The target is a CdiI immunity protein domain-containing protein from Luteimonas.

Target sequence: MSDFPALRNFLSAYFHQDWAVEHDTPGAVVDYFVEGESALQVAQLRDEIARLLEQGLDEDELAGQVRDLGSEYDPSLDGGNYQEWLRDIEERLTA

Starting binder sequence: MDPELRRLIEELVRAVARGDRRAILETGERIYYRYRAEYERDSDLRYLVLIAEGVAQFGSPHNYRWFAYYAQKLGIEVPEAILRR

Backbone model:
Amino acid sequence: MSDFPALRNFLSAYFHQDWAVEHDTPGAVVDYFVEGESALQVAQLRDEIARLLEQGLDEDELAGQVRDLGSEYDPSLDGGNYQEWLRDIEERLTA
Amino acid sequence: MDPELRRLIEELVRAVARGDRRAILETGERIYYRYRAEYERDSDLRYLVLIAEGVAQFGSPHNYRWFAYYAQKLGIEVPEAILRR
């Protein structure tokens, strides 16, 4: 069981059960994280997302991992999936 | 709330207030590894546990704000000094 401390912090603290009270979209949450956290934590998050995506998990496995790390956001409600969401976050953090 | 969890959260609050980095890390790890599987998703207690670990690992202003939010929601006193960190 790999450890993802930055991803856990990101998901649990920024996508906790009341996240949508303060943010209109998941993209706005990512922007807020980048503006408010250290460059070191941003880089660690990006690397952890890449490592998770490299595991080759199917969508059900990936959803389970992401929810276990604390996400209340479910991208399927917006017509997407967890792999696409994580890759989008990774790209936003890389730019 | 499990009385041991309450005690550990209060210990973390005190450690953060005095800036004791070693105590913060040790207490946050104890909270997380002891309670990470105890509460179902979508509960206030689950997020208190997860965010307490985030306080120990990263300790950003966002971490302190939401830690205080969940702690207060569950009846734990959070001193003003933590909110200034």
């Amino acid at each position: 069981m790999s450890d993802f401390p930055a991803l856990r912090n990101f998901l649990s603290a920024y996508f906790h059960q009341d996240w949508a009270v303060e943010h209109d979209t998941p993209g706005a949450v990512v922007d807020y994280f980048v503006e408010g956290e250290s460059a070191l934590q941003v880089a660690q998050l990006r690397d952890e997302i890449a490592r998770l995506l490299e595991q080759g998990l199917d969508e059900d496995e990936l959803a389970g991992q992401v929810r276990d790390l604390g996400s209340e956001y479910d991208p399927s409600l917006d017509g997407g999936n967890y792999q696409e969401w994580l890759r989008d976050i990774e790209e936003r953090l890389t730019a | 709330m499990d009385p041991e969890l309450r005690r550990l959260i209060e210990e973390l609050v005190r450690a953060v207030a005095r800036g004791d980095r070693r105590a913060i890390l040790e207490t946050g790890e104890r909270i997380y590894y002891r309670y990470r599987a105890e509460y179902e998703r979508d509960s206030d207690l689950r997020y208190l546990v997860l965010i307490a670990e985030g306080v120990a690992q990263f300790g950003s202003p966002h971490n302190y704000r939401w830690f205080a939010y969940y702690a207060q929601k569950l009846g734990i006193e959070v001193p003003e000094a933590i909110l200034r960190r």

All structures and outcomes here are computational predictions, and none comes from an assay.

The I51R/Y70I mutant is predicted to bind far worse than the starting design, which serves as the template until a mutant improves on it. In the template, I51 on binder helix 3 rests against target A13, while Y70 on helix 4 hydrogen-bonds to target H16 and lies against H16 and Q17. The mutant cannot be placed reliably on the target. Arginine brings a long, charged side chain to a small nonpolar contact, and isoleucine lacks tyrosine's ring and hydroxyl, so either mutation could be responsible.

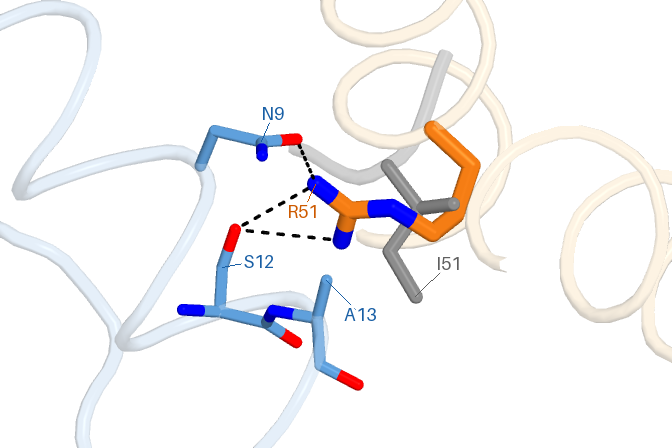
I51R near target N9, S12 and A13, with the old side chain in gray, the new one in orange and target residues in blue. Each close-up shows one of several predicted models, with close polar atoms joined by dashes; the description keeps to bonds found in a majority of the models.

With Y47F, the modelled interaction gets much weaker. Y47, on binder helix 3, touches target S12, H16, Q17, G70 and E72, and hydrogen-bonds to the G70 backbone and to E72. Phenylalanine keeps only the contacts with S12 and H16. Helix 4 also rearranges its contacts: binder Y69 and K73 release target D18, and binder Y70 bonds to it instead. Since the mutation removes only a hydroxyl, that group appears to anchor the ring between two target loops.

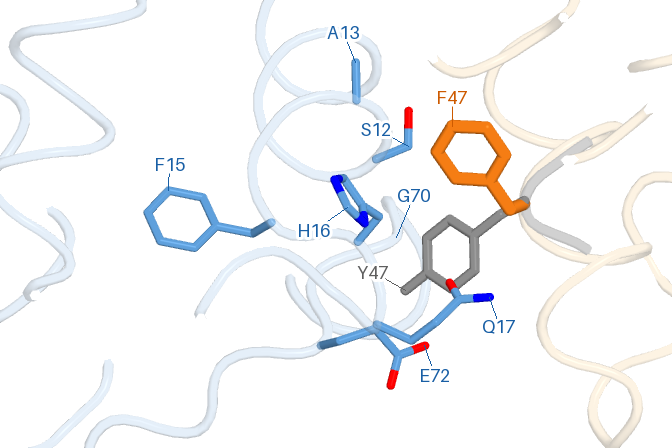
Y47F among target S12, H16, Q17, G70 and E72.

F58M/Y69L has a strongly negative predicted effect. F58, at the end of binder helix 3, covers target P5, A6, N9 and Q41, and Y69 on helix 4 hydrogen-bonds to target D18. The mutant yields no dependable complex. Flexible methionine may cover that patch less well than a flat ring, and leucine cannot make the side-chain hydrogen bond, but the two effects cannot be separated.

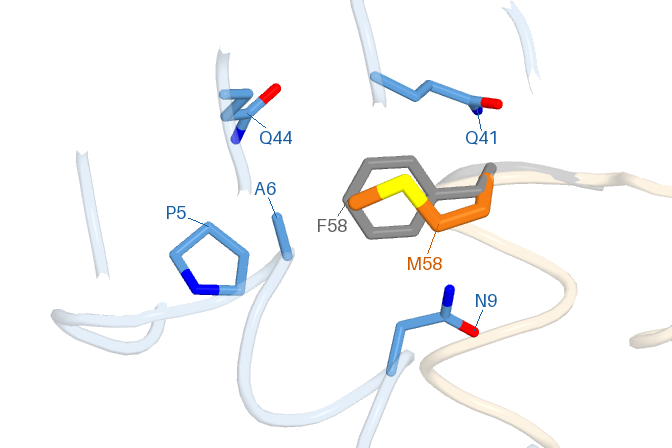
F58M beside target P5, A6, N9, Q41 and Q44.

Computed binding goes up with Y35F. This position on binder helix 2 has no persistent contact with the target as either tyrosine or phenylalanine. Elsewhere, binder D42 gains a backbone hydrogen bond with target Q17, while binder R46, Y70 and K73 lose polar contacts with target R67, H16 and D18, respectively. These changes do not explain the gain, which may arise indirectly from how the binder's helices settle together. The Y35F mutant becomes the template.

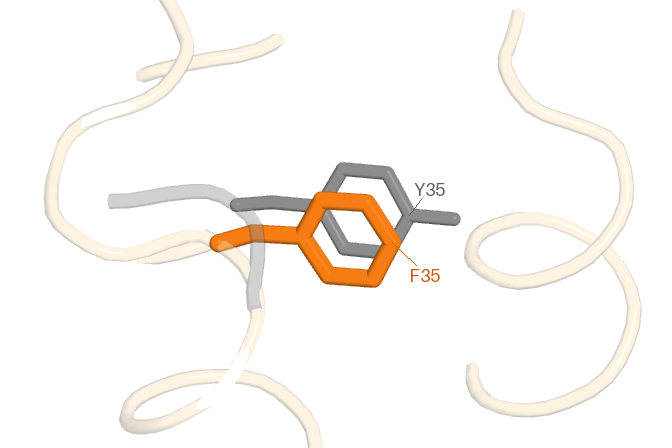
Y35F, with no target residue near enough to be drawn.

Y70N is predicted to be very harmful. In the current template, Y70 on binder helix 4 lies against target Q17 and hydrogen-bonds to it. With asparagine, the prediction no longer settles on a binding mode. Asparagine can form hydrogen bonds but is much shorter and has no ring, suggesting that this position needs tyrosine's reach and surface. The earlier mutant containing Y70I is consistent with that reading.

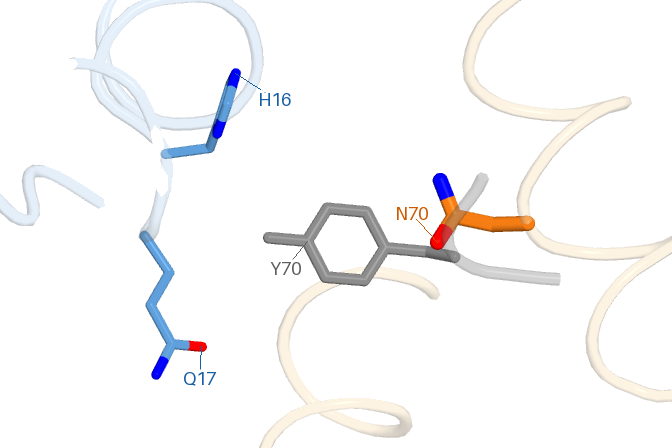
Y70N next to target H16 and Q17.

The N63H mutant is predicted to bind worse. Position 63, on binder helix 4, hydrogen-bonds to target N9 as either asparagine or histidine. Around it, binder H62 and R65 gain contacts with target Y32, while on helix 2 binder Y32 loses its hydrogen bond to target R8 and binder R41 loses contact with target R67. The bulkier ring may shift the binder on the target, so that keeping the local bond is not enough.

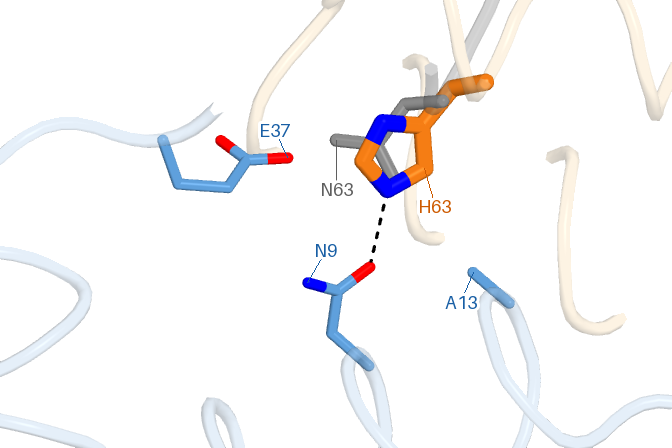
N63H with target N9, A13 and E37.

For Y47R/W66H, computed binding falls sharply. The mutant replaces both the helix 3 tyrosine that reaches target G70 and E72 and the helix 4 tryptophan that lies against target H16 and E22, and no reliable bound structure emerges. Arginine could in principle pair with E72, but it has a different shape from tyrosine, and histidine offers less surface than tryptophan. Given the result for Y47F, the mutation at 47 might suffice, leaving the cost of W66H unknown.

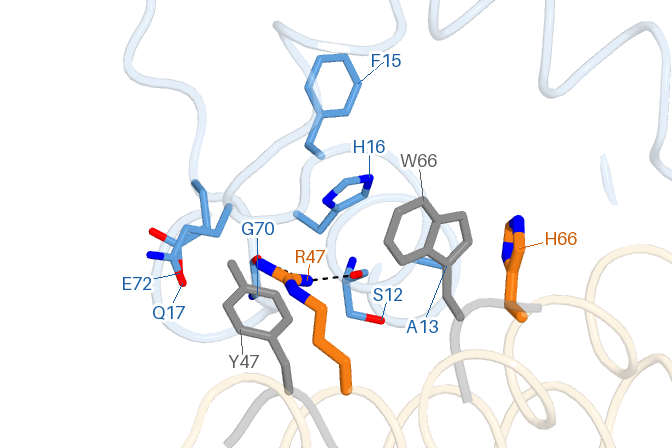
Y47R/W66H, with target S12, H16, Q17, G70 and E72 among the residues drawn.

The predicted effect of R14E/E53L is positive. Position 14, on binder helix 1, makes no lasting target contact before or after. On helix 3, E53 forms a salt bridge with target R8, whereas L53 makes a nonpolar contact with it, which the hydrocarbon portion of an arginine side chain allows. Binder S43 gains a hydrogen bond to target Q17, and binder R46 gains one to the target R67 backbone along with a salt bridge to target E72. Binder R41 loses both its salt bridge to target D68 and its like-charge contact with R67. The salt bridge to R8 is thus dispensable in this combination, although neither mutation can be credited alone. Both are carried into the template.

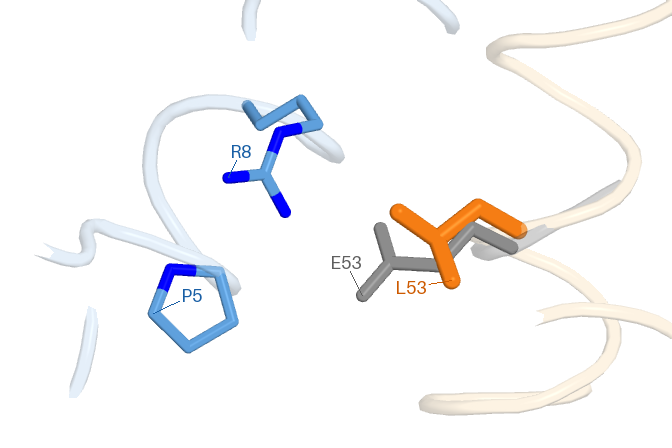
E53L beside target P5 and R8.

I51K makes the modelled interaction far weaker. The helix 3 isoleucine contacts the methyl group of target A13, and with lysine in its place the binder has no well-defined position on the target. The likely cause is a charge introduced at a close nonpolar contact, which would also fit the earlier mutant containing I51R.

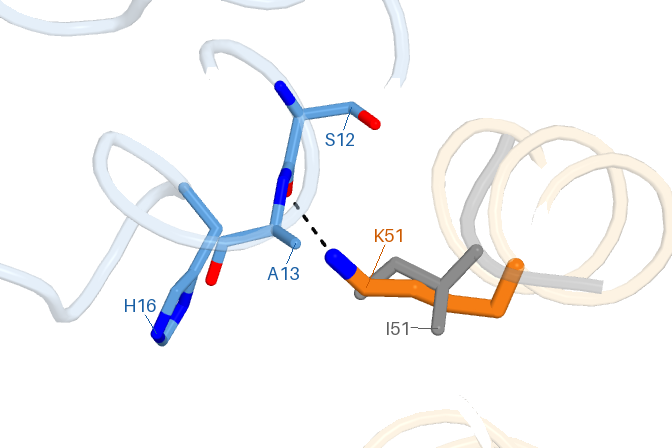
I51K facing target S12, A13 and H16.

L50S/W66A is predicted to bind much worse. L50 on binder helix 3 spans target R8 and S12, but serine reaches only R8. W66 on helix 4 covers target H16 and E22, whereas alanine merely grazes target A13. Binder D44 and R46 also lose hydrogen bonds to target Q17 and R67, and a few new contacts elsewhere do not compensate. Shrinking two large side chains probably leaves the interface poorly filled, though the share of each is unresolved.

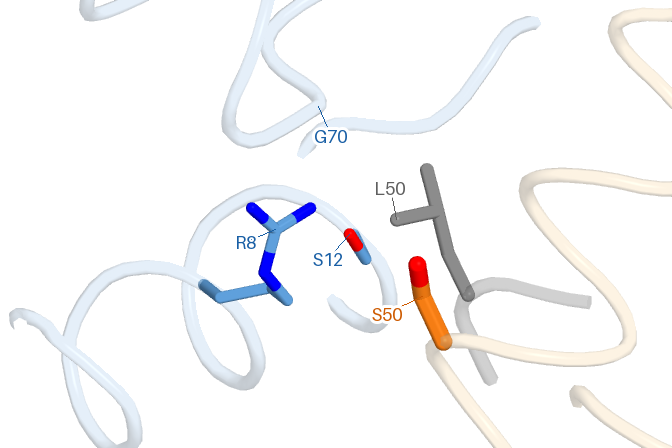
L50S near target R8, S12 and G70.

P61R is predicted to be harmless, with computed binding about level with the template. Neither proline nor arginine at this position on binder helix 4 engages the target consistently, which probably explains why so different a side chain is tolerated. The template keeps P61.

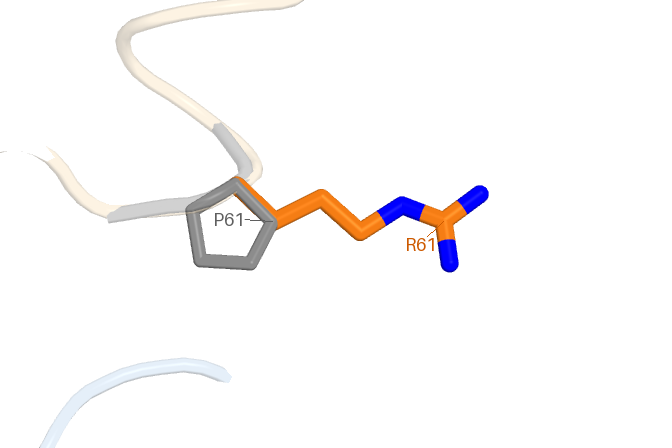
P61R, which has no target residue close enough to show.

Computed binding drops steeply with Y32E/G54K. Binder Y32, on helix 2, lies against target R8 and hydrogen-bonds to it, while G54 on helix 3 only brushes target N9. The prediction finds no trustworthy arrangement for the mutant. Glutamate could complement the charge of R8 but gives up the ring, and lysine may not fit where glycine lets the helices approach closely. Either could account for the result.

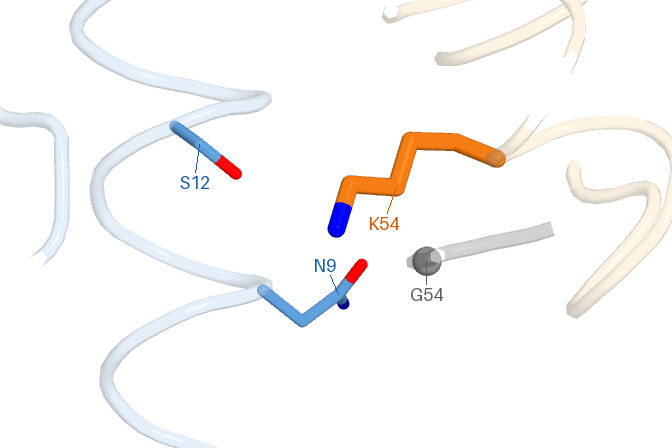
G54K opposite target N9 and S12.

G54T/F58L also has a large negative predicted effect, and again the bound structure is uncertain. Both mutations are on binder helix 3. Threonine adds a branched side chain next to target N9, and leucine replaces the ring that covers target P5, A6, N9 and Q41. Crowding at 54 and lost aromatic surface at 58 would each fit the earlier mutants, but neither position is tested alone.

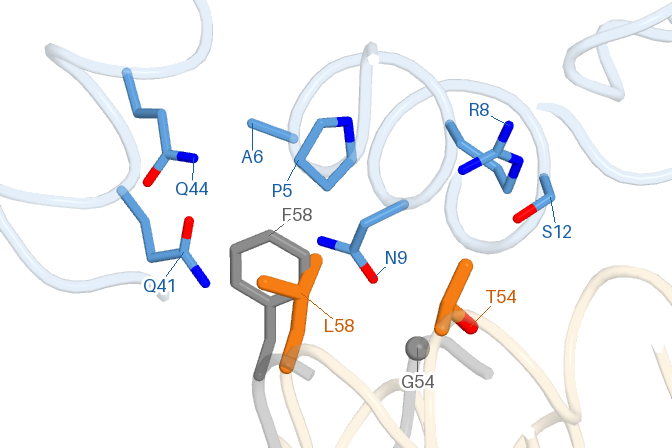
G54T/F58L with target P5, A6, R8, N9, S12 and Q41.

With L53F, the mutant is predicted to bind far worse. Phenylalanine keeps this helix 3 position in contact with target R8 and adds target P5. Further along the interface, binder R46 loses its salt bridge to target E72 and gains a hydrogen bond to the target D68 backbone. The contacts do not readily explain so large a loss. A rigid ring may fit less comfortably here than either leucine or glutamate.

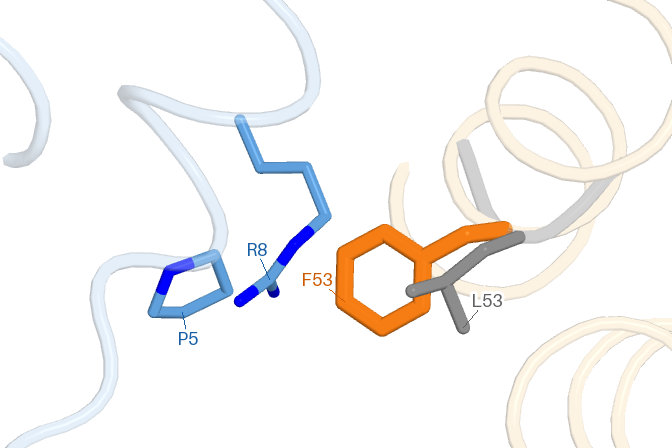
L53F against target P5 and R8.

H62V leaves computed binding essentially unchanged. H62, on binder helix 4, touches target A13 and Y14 and hydrogen-bonds to the A13 backbone. Valine loses that bond and sits against target Y14 and Y32, while binder I51 loses its contact with A13. Nonpolar contact with the two tyrosines may offset these losses. The mutation is not carried forward.

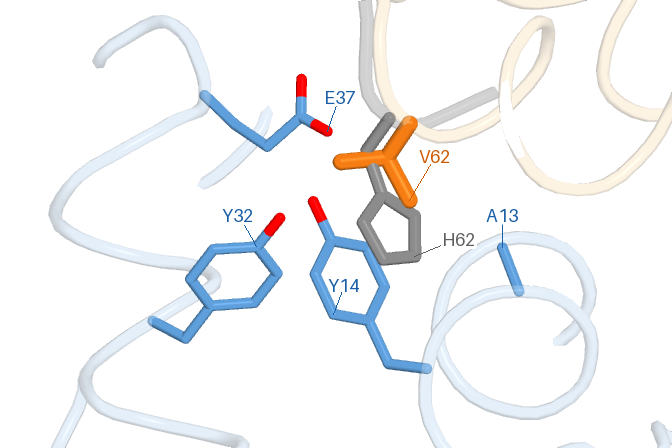
H62V among target A13, Y14, Y32 and E37.

The modelled interaction gets weaker with H62R. Arginine gives up the histidine's contacts with target A13 but hydrogen-bonds to target Y14 and Y32, including the Y32 backbone, and touches target G36. On helix 2, binder Y32 no longer lies against target R8. Taken with H62V, this suggests that the site accommodates a compact side chain better than a long, charged one, even when the latter makes additional hydrogen bonds.

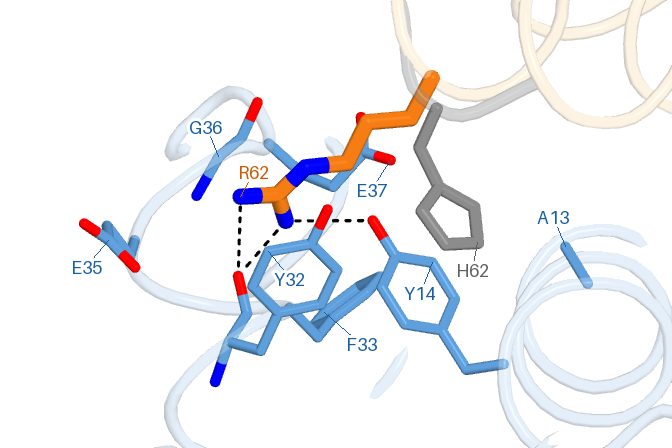
H62R with target A13, Y14, Y32, G36 and E37.

S43N/V55A is predicted to be helpful. At the start of binder helix 3, S43 hydrogen-bonds to target Q17, whereas N43 bonds to both Q17 and target E72. Position 55, in the same helix, makes no sustained target contact as valine or alanine. Binder R65 gains a hydrogen bond to target Y32, while binder R46 loses its salt bridge to target E72 and binder Y32 loses its contact with target R8. The amide linking two target loops is a plausible source of the gain, but an indirect contribution from V55A cannot be excluded. Both mutations are retained.

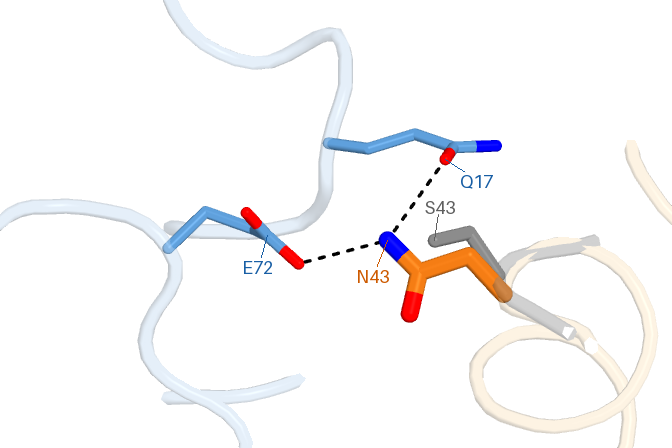
S43N with target Q17 and E72.

The best design overall is therefore R14E/Y35F/S43N/E53L/V55A. It is predicted to bind far better than the starting design, and its interface is modelled with confidence.

Final binder sequence: MDPELRRLIEELVEAVARGDRRAILETGERIYYRFRAEYERDNDLRYLVLIALGAAQFGSPHNYRWFAYYAQKLGIEVPEAILRR

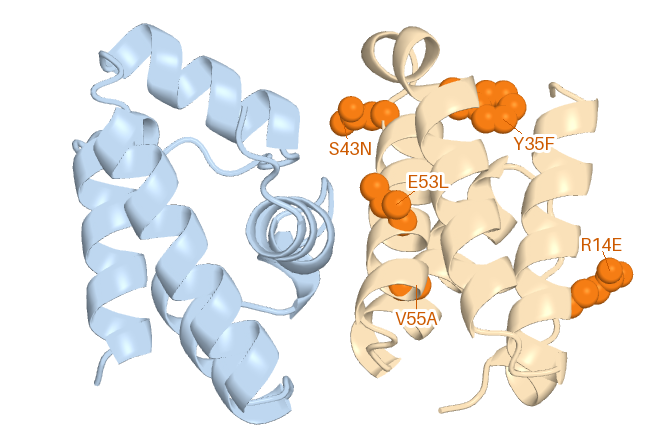
The final complex, with the target in pale blue, the binder in pale orange and the side chains that differ from the start as orange spheres.

Against this target, the predictions favor an interface carried by binder helices 3 and 4. The clearest requirements are a tyrosine at 47, whose hydroxyl reaches target G70 and E72, a nonpolar side chain such as isoleucine at 51 over target A13, and a tyrosine at 70 against target H16 and Q17. Double mutants also support, less directly, keeping leucine at 50 across target R8 and S12, glycine at 54 near target N9, phenylalanine at 58 over the target's P5 patch, and tryptophan at 66 against target H16 and E22.

Around this core, the favored design has asparagine at 43 to link target Q17 and E72, leucine at 53 against target R8, and asparagine at 63 for target N9, while either histidine or valine serves at 62. Binder D44, R46, S60, R65, Y69 and K73 supply further polar contacts, none tested individually. Positions away from the target can matter too, as Y35F shows. The predictions argue against removing the hydroxyl at 47, placing a positive charge at 51, shrinking the large interface side chains, and adding bulk at 53, 62 or 63, even when the larger residue keeps or adds contacts.